The target was a cupin type-2 domain-containing protein.

Target sequence: MVSLQSLDDLEGEPHAELFPGEEPQTIRLSLDEGEEIAPHQHPDRQIVFHQLSGAVDVTLGEETYELSPGDVARFDGDQYVSPKARSDSEALLVLAPREE

Starting antibody Fv, numbered sequentially along each chain: VH: EVQLQESGPSLVKPSQTLSLTCSVTGDSITSYSSSWIRKFPGNKLEYMGYISTKGRTYYHPSLKSRISITRDTSKNQYYLQLNSVTTEDTATYYCARQYDDYWGQGTSVTVSS VL: DIVLTQSPATLSVTPGDSVSLSCRASQSVLGMLHWYQQKSHESPRLLIKYGSQLASGIPSRFSGSGSGTDFTLSINSVETEDFGMYFCQQTLFPPYTFGGGTKLEIK

Folding the sequences together gives this model.
């Protein structure tokens, strides 16, 4: 059995859930140029952040990483995260339960 | 200092269209998503929808057939239009910037014959 | 829609008491849960953002905890100015729903 979803068919910004109620949580992040999500945590999650289009500055704690299309970041959700779009951007996020 | 202020009629007849304006000062409406929220008698809050920085809209599914949110960036205003109102639409209507301290004062709207 | 269930519906307390208000989500909202206070004839006032971050200008007697589906707002030593309505809101997926509220009232 496969669950199949096209990103362009989703509704919601900045977050749209691809597979409601299913693990791992899978989210389309859509930010317009200059939009920022304030620092927040994803407790007990490991995050895979796949930049699909545009550029996003992702601040993790005190460090900022610029993601360009094709970049993939993996980080612990227990730290504060804040993405800010340098240009109109989309990314795919997978939030898995933290192991151990 | 950012300020939001709602304006519009306080009384609307059933089956008519409710039209409200949010006037924003101190920041551009193109910098944040702009929302409409209402509070019913009995202290129940309902998120109605938003218009994004680029003008894309989201509407609560229960309102989708009769709601419209638009804006005029040259006036730094955004608008709510709710068609075919009933007495169940009687509420205090707020404009707000989501995830933020910036809410309007609220405007009370009664739908009555 | 993500349903937020707040409990209790009403809390009757004496100034100086410490209280906890509950907000439970029908599915995980991760850390995207915020708390508002609303007094009669006023707009909502942001107290706690993202589960636990104290908003600007809010007294330190307010605190928030929780993640996923279960969130708590705590008020240490309630003051007379704290009586009113308290709402939680999730902002993970639209519609960005609110809880039904808890009324904090003087005993």
């Amino acid at each position: 059995m496969v669950s199949l979803q096209s990103l362009d068919d989703l509704e919601g910004e900045p977050h749209a859930e691809l597979f409601p109620g299913e693990e791992p949580q899978t989210i389309r992040l859509s930010l317009d140029e200059g939009e920022e999500i304030a620092p927040h945590q994803h407790p007990d999650r490991q995050i895979v952040f796949h930049q699909l289009s545009g550029a996003v500055d992702v601040t993790l704690g005190e460090e900022t990483y610029e993601l360009s299309p094709g970049d993939v970041a993996r980080f612990d959700g227990d730290q504060y995260v804040s993405p800010k779009a340098r240009s109109d951007s989309e990314a795919l996020l997978v939030l898995a339960p933290r192991e151990e | 200092e950012v300020q939001l202020q709602e304006s519009g009629p306080s009384l609307v007849k059933p089956s008519q269209t409710l039209s409200l304006t949010c006037s924003v000062t101190g920041d551009s409406i193109t910098s944040y998503s702009s929302s409409w929220i209402r509070k019913f008698p009995g202290n129940k809050l309902e998120y109605m929808g938003y218009i994004s920085t680029k003008g894309r809209t989201y509407y609560h599914p229960s309102l989708k057939s009769r709601i419209s949110i638009t804006r005029d960036t040259s006036k730094n205003q955004y608008y709510l239009q709710l068609n075919s109102v009933t007495t169940e639409d009687t509420a205090t209507y707020y404009c707000a910037r989501q995830y933020d301290d910036y809410w309007g004062q609220g405007t009370s709207v009664t739908v009555s014959s | 829609d993500i349903v937020l269930t707040q409990s209790p519906a009403t809390l009757s307390v004496t100034p100086g008491d410490s209280v906890s208000l509950s907000c439970r989500a029908s599915q995980s909202v991760l850390g995207m849960l915020h708390w508002y206070q609303q007094k009669s004839h006023e707009s909502p006032r942001l107290l706690i953002k993202y589960g636990s971050q104290l908003a600007s200008g809010i007294p330190s007697r307010f605190s928030g905890s929780g993640s996923g589906t279960d969130f708590t707002l705590s008020i240490n030593s309630v003051e007379t100015e704290d009586f009113g309505m308290y709402f939680c809101q999730q902002t993970l997926f639209p519609p960005y729903t609110f809880g039904g509220g808890t009324k904090l009232e003087i005993k």

All structures were computed, and every reported effect rests on a prediction of the interface rather than on measurement.

## Heavy-chain K54→R

With heavy-chain K54→R, the complex was predicted to be less stable. This CDR-H2 lysine had rested against target D32 and formed a salt bridge with target D88. Arginine preserved the charge but could not be placed reliably, suggesting that side-chain shape also mattered.

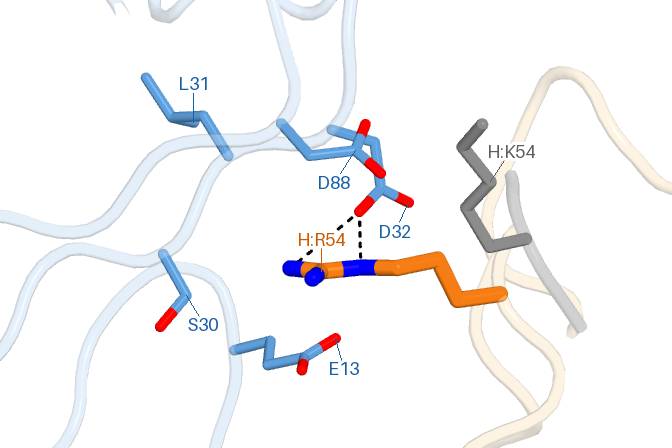
Heavy-chain K54→R near target D32 and D88, with the old side chain gray, the new one orange and target residues blue. These views use one predicted model apiece and draw its polar contacts as dashes; the discussion ignores those that don't recur across predictions.

## Heavy-chain K54→S

The binder was changed by heavy-chain K54→S, and severe impairment of binding was predicted. No dependable pose emerged. Serine, short and neutral, could not reproduce the salt bridge to target D88, which may explain why it fared worse than arginine.

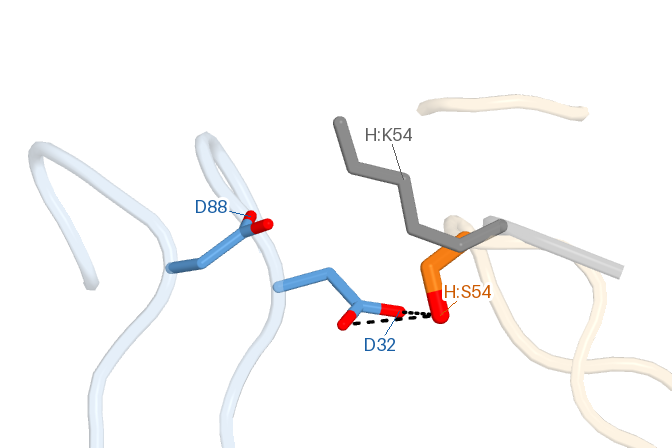
Heavy-chain K54→S beside target D32 and D88.

## Heavy-chain Y50→G

When heavy-chain Y50→G was introduced, the modelled complex was much weaker. The CDR-H2 tyrosine had hydrogen-bonded to the backbone of target E13. The variant's pose was uncertain, but removing the side chain presumably cost both that bond and the ring's bulk.

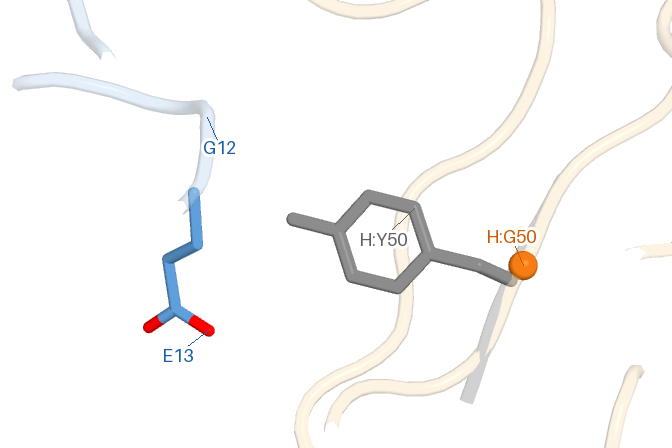
Heavy-chain Y50→G laid onto the parent pose, with target G12 and E13.

## Heavy-chain R56→Y

Once the binder acquired heavy-chain R56→Y, the complex was expected to be far less stable. This CDR-H2 arginine had formed salt bridges with target E13 and D32. The new contacts were unresolved, but a neutral ring was probably a poor match for these carboxylates.

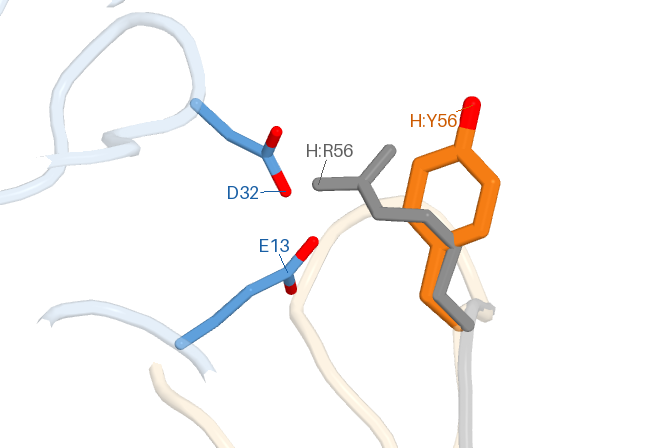
Heavy-chain R56→Y laid onto the parent pose, with target E13 and D32.

## Heavy-chain Y50→N + K54→R

Heavy-chain Y50→N + K54→R led to a large predicted impairment of binding, and no reliable pose. The loss exceeded that from K54→R alone, so asparagine probably added to it, perhaps being too short to reach the target E13 backbone as tyrosine had.

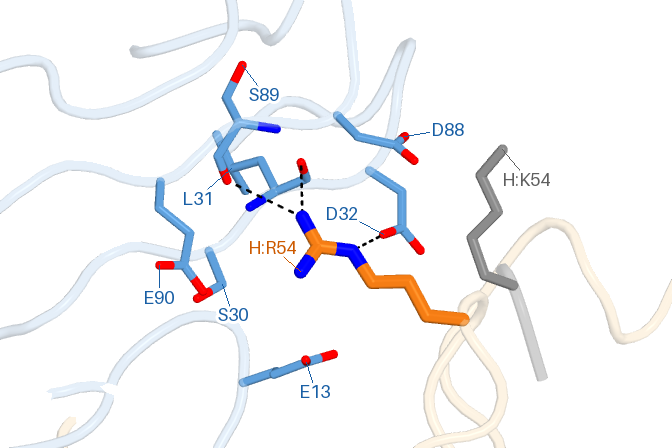
Heavy-chain K54→R in this double variant, near target E13, D32 and D88.

## Light-chain S28→Y + Q53→H

When light-chain S28→Y + Q53→H was introduced, the complex was predicted to be weaker. In CDR-L1, S28 had only grazed target Q25 and R45, while Q53 in CDR-L2 had hydrogen-bonded to the target P39 backbone. Either ring might have fitted poorly, but the uncertain pose left the cause open.

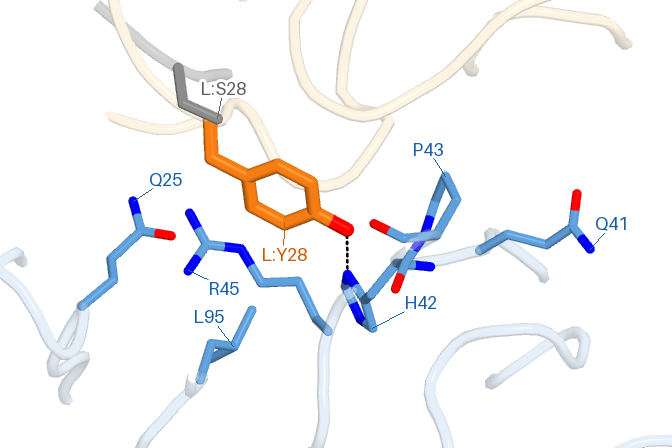
Light-chain S28→Y near target Q25 and R45.

## Heavy-chain Y50→H

With heavy-chain Y50→H, the computed complex was less stable, though the loss was smaller than with glycine. The pose was again doubtful. Histidine may have supplied some of tyrosine's aromatic bulk without matching its reach to the target E13 backbone.

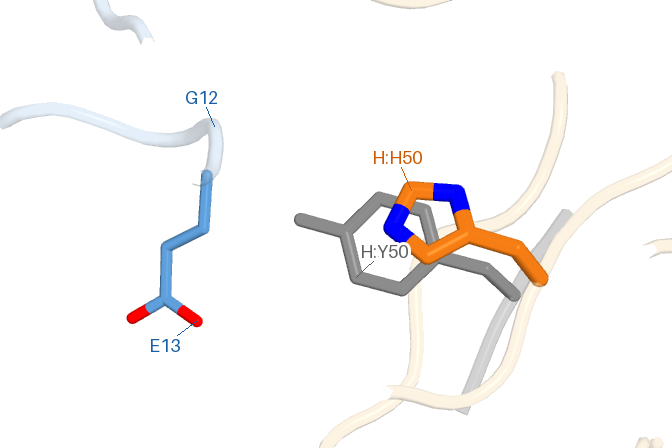
Heavy-chain Y50→H beside target G12 and E13.

## Light-chain F93→S

The binder was changed by light-chain F93→S, and enhanced binding was predicted. The CDR-L3 phenylalanine had covered target H15, A16, E17 and I27; serine instead lay against E17 and hydrogen-bonded to it. Light-chain L92 gained contact with target E17, L30 with target R45, and the S28 backbone bonded to target Q25. A small hydroxyl apparently suited this acidic strand position and let neighbouring residues settle. This variant became the parent sequence.

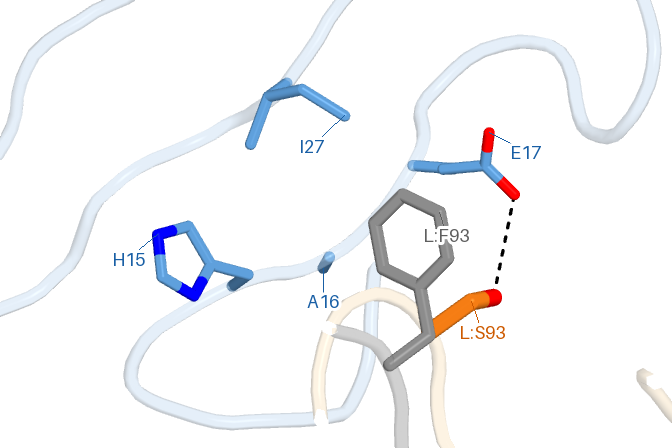
Light-chain F93→S against target H15, A16, E17 and I27.

## Light-chain L92→F

When light-chain L92→F was introduced, the modelled complex was weaker. This CDR-L3 position contacted target E17 and I27 with either side chain. However, the light chain lost hydrogen bonds from S28 to target Q25 and from Y96 to the target H15 backbone, along with L30 packing on target R45. The ring seemed to disturb its surroundings without gaining partners.

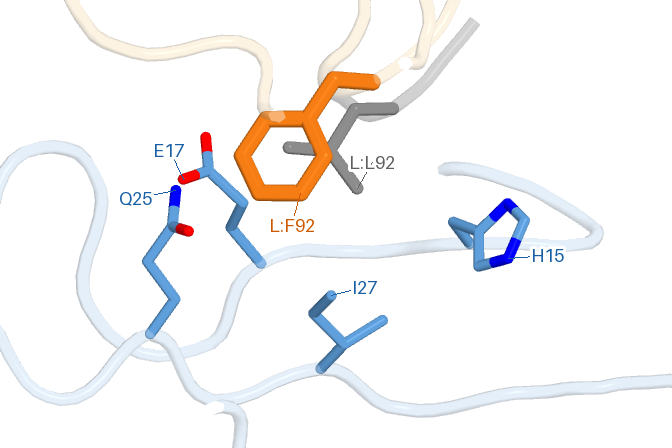
Light-chain L92→F among target H15, E17, Q25 and I27.

## Light-chain S93→R

With light-chain S93→R, the complex was expected to be less stable. Arginine replaced serine's hydrogen bond to target E17 with a salt bridge and touched target P20. Yet light-chain Q27 lost its bond to E17, and heavy-chain Y50 and Y58 lost contact with target E13 and E11, respectively. As with phenylalanine, bulk here may have cost more than it offered.

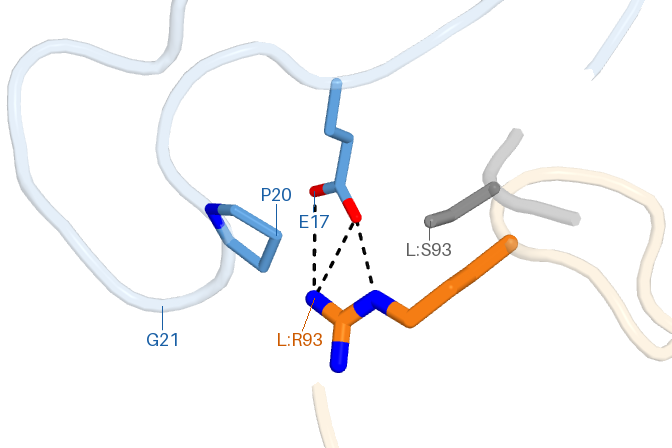
Light-chain S93→R near target E17 and P20.

## Heavy-chain R56→Y + light-chain P94→L

Heavy-chain R56→Y + light-chain P94→L brought a large predicted impairment, with no trustworthy pose. The arginine had paired with target E13 and D32, and the CDR-L3 proline had rested on target G12. Since R56→Y alone had been very damaging in the starting sequence, little could be inferred about leucine.

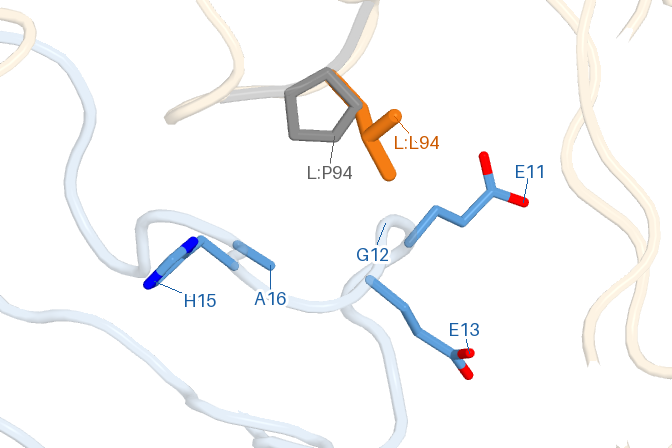
Light-chain P94→L laid onto the parent pose, near target E11, G12 and E13.

## Light-chain G31→E + M32→F

When light-chain G31→E + M32→F was introduced in CDR-L1, the predicted complex was tighter. Glycine had scarcely reached target Q41 and H42, whereas glutamate hydrogen-bonded to H42 and packed against it and P43. Phenylalanine kept methionine's contact with target H15 and added H42. Heavy-chain Y99 gained a bond to the target E13 backbone, although light-chain S67 and S93 lost some packing. A carboxylate and a ring plausibly complemented these histidines, but their contributions were not separated. Both entered the parent sequence.

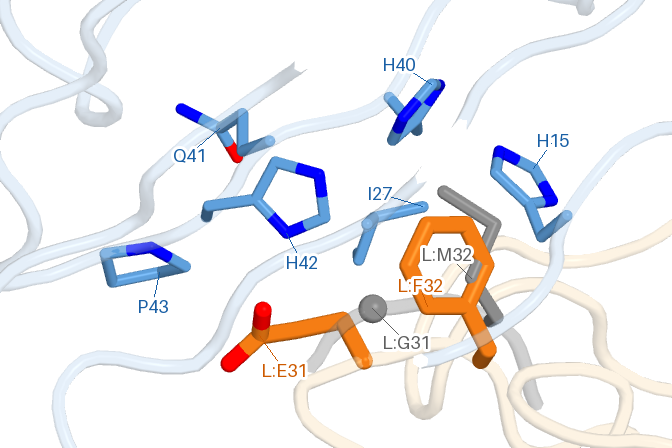
Light-chain G31→E + M32→F beside target H15, H40, H42 and P43.

## Heavy-chain T53→I

With heavy-chain T53→I, the modelled complex was less stable. Isoleucine retained this CDR-H2 position's packing against target D32 and E35 but lost the hydrogen bond to D32, suggesting that the acidic loop favored a hydroxyl over additional hydrocarbon.

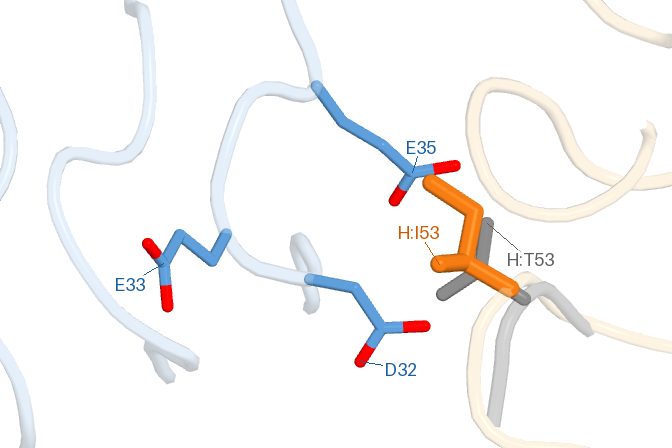
Heavy-chain T53→I near target D32, E33 and E35.

## Light-chain P94→V

The binder was changed by light-chain P94→V, and the prediction was enhanced binding. Valine kept proline's contact with target G12 and extended it to E11. Heavy-chain K54 gained packing on target D32 and light-chain F32 on target H40, while heavy-chain Y50 lost contact with target G12 and light-chain Y96 its bond to the target H15 backbone. Removing proline's constraint may have let the loop sit better. The mutation joined the parent sequence.

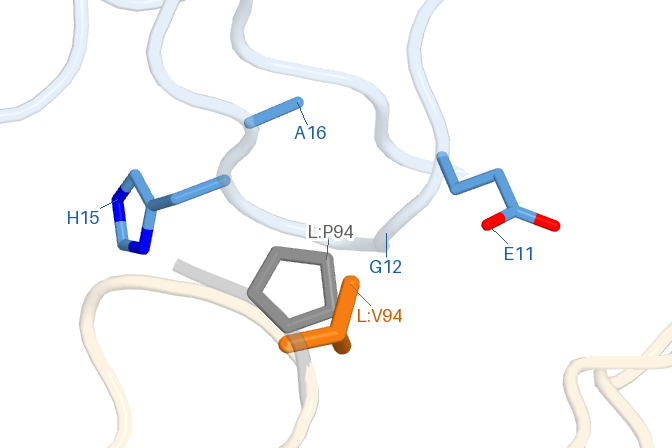
Light-chain P94→V beside target E11 and G12.

## Heavy-chain S52→N + light-chain S28→Y

When heavy-chain S52→N + light-chain S28→Y was introduced, the computed complex was much weaker. In CDR-H2, asparagine gained a hydrogen bond to target E13, which serine had only brushed, and the tyrosine still bonded to target Q25, through its backbone. Heavy-chain T53 lost packing on target E35, and light-chain E31 on target H42. These modest changes did not readily explain so large a decline.

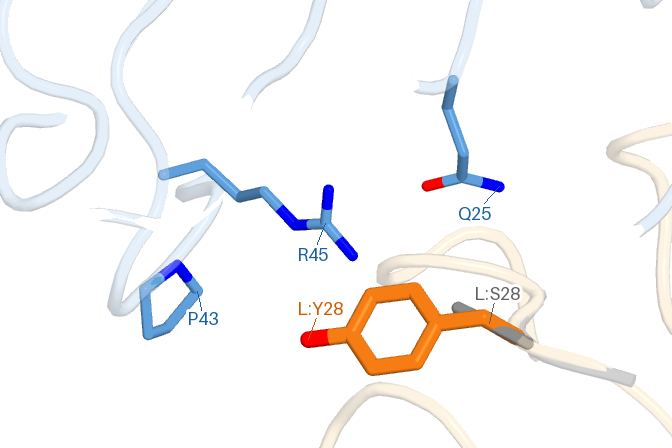
Light-chain S28→Y near target Q25, P43 and R45.

## Heavy-chain R56→K + light-chain F32→M

With heavy-chain R56→K + light-chain F32→M, the complex was predicted to be far less stable. Lysine kept the salt bridge to target E13 but not D32, and methionine touched target H15 but no longer H40 or H42. Heavy-chain T53 also lost contact with target E35. Both replacements gave up a broad, planar group, and either could have driven the decline.

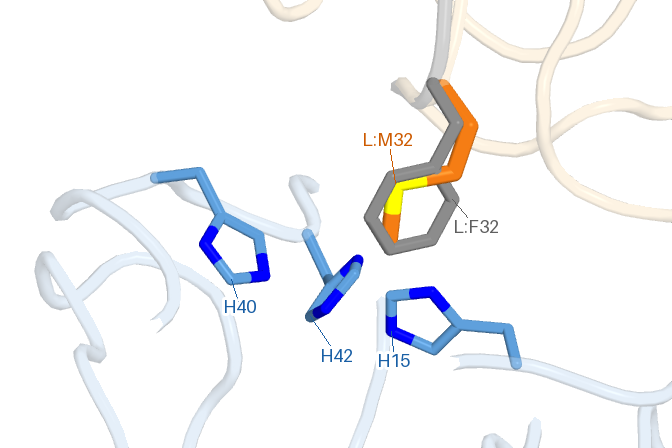
Light-chain F32→M among target H15, H40 and H42.

## Light-chain F32→R

Light-chain F32→R produced a severe predicted impairment of binding. Phenylalanine had nestled against target H15, H40 and H42. Arginine could not be positioned with confidence, and a flexible cation was probably ill-suited to this histidine cluster.

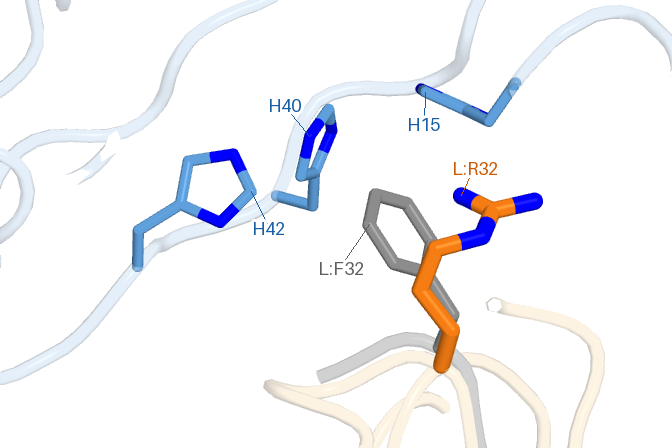
Light-chain F32→R among target H15, H40 and H42.

## Light-chain L92→F revisited

When light-chain L92→F was introduced into the current parent sequence, the modelled complex was tighter and the pose shifted. Phenylalanine kept leucine's contact with target I27, exchanged E17 for H15, and hydrogen-bonded to H15 through its backbone. Light-chain L30 reached target I27, heavy-chain K54 reached target E33, and heavy-chain R56 formed a salt bridge with target D88. Heavy-chain Y50 and T53 lost their bonds to target E13 and D32, respectively. The intervening mutations at light-chain 31, 32 and 94 had apparently made this ring acceptable, and it was retained.

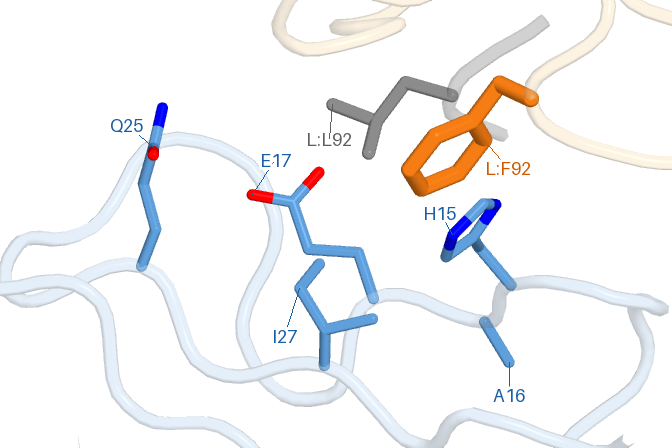
Light-chain L92→F among target H15, E17 and I27.

## What the predictions favored

The best design combined light-chain G31→E + M32→F + L92→F + F93→S + P94→V with the original heavy chain. Its interface was confidently modelled, and its predicted binding far exceeded that of the starting sequence.

Final sequence: VH: EVQLQESGPSLVKPSQTLSLTCSVTGDSITSYSSSWIRKFPGNKLEYMGYISTKGRTYYHPSLKSRISITRDTSKNQYYLQLNSVTTEDTATYYCARQYDDYWGQGTSVTVSS VL: DIVLTQSPATLSVTPGDSVSLSCRASQSVLEFLHWYQQKSHESPRLLIKYGSQLASGIPSRFSGSGSGTDFTLSINSVETEDFGMYFCQQTFSVPYTFGGGTKLEIK

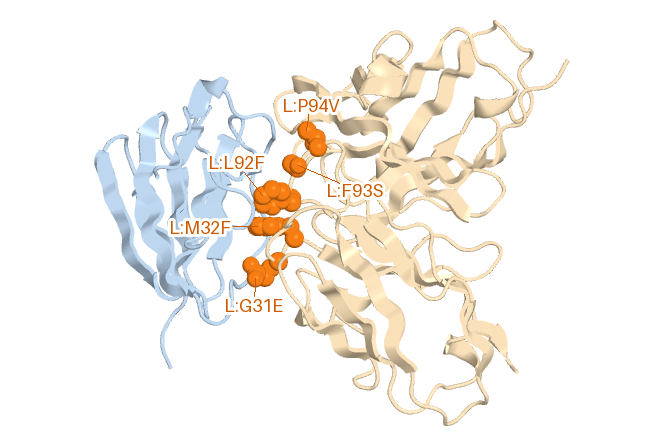
The final complex, with the target pale blue, the binder pale orange and side chains differing from the start as orange spheres.

The predictions favored basic and hydroxyl-bearing heavy-chain residues against the target's acidic loops. In the final model, R56 paired with target D32 and D88, K54 lay against E33, S33 and T53 bonded to E35, and Y99 to E36. Tyrosine was also preferred at heavy-chain 50, although its original bond had disappeared.

On the light chain, they favored aromatic F32 against target H15, H40 and H42, with E31 bonding to H42. L30 and F92 supplied hydrophobic cover for target I27, while Y50 lay on target I37, A38 and H40, and Q53 bonded to the target P39 backbone. CDR-L3 did best with a small serine at 93 and valine at 94, whose backbone NH, absent in proline, may have enabled its final bond to the target E13 backbone.

They disfavored removing charge at heavy-chain 54 or 56, even swapping K54 for arginine, removing the hydroxyl at heavy-chain 53, and placing arginine at light-chain 32 or bulk at 93. Phenylalanine at light-chain 92 was favored only after nearby positions had changed.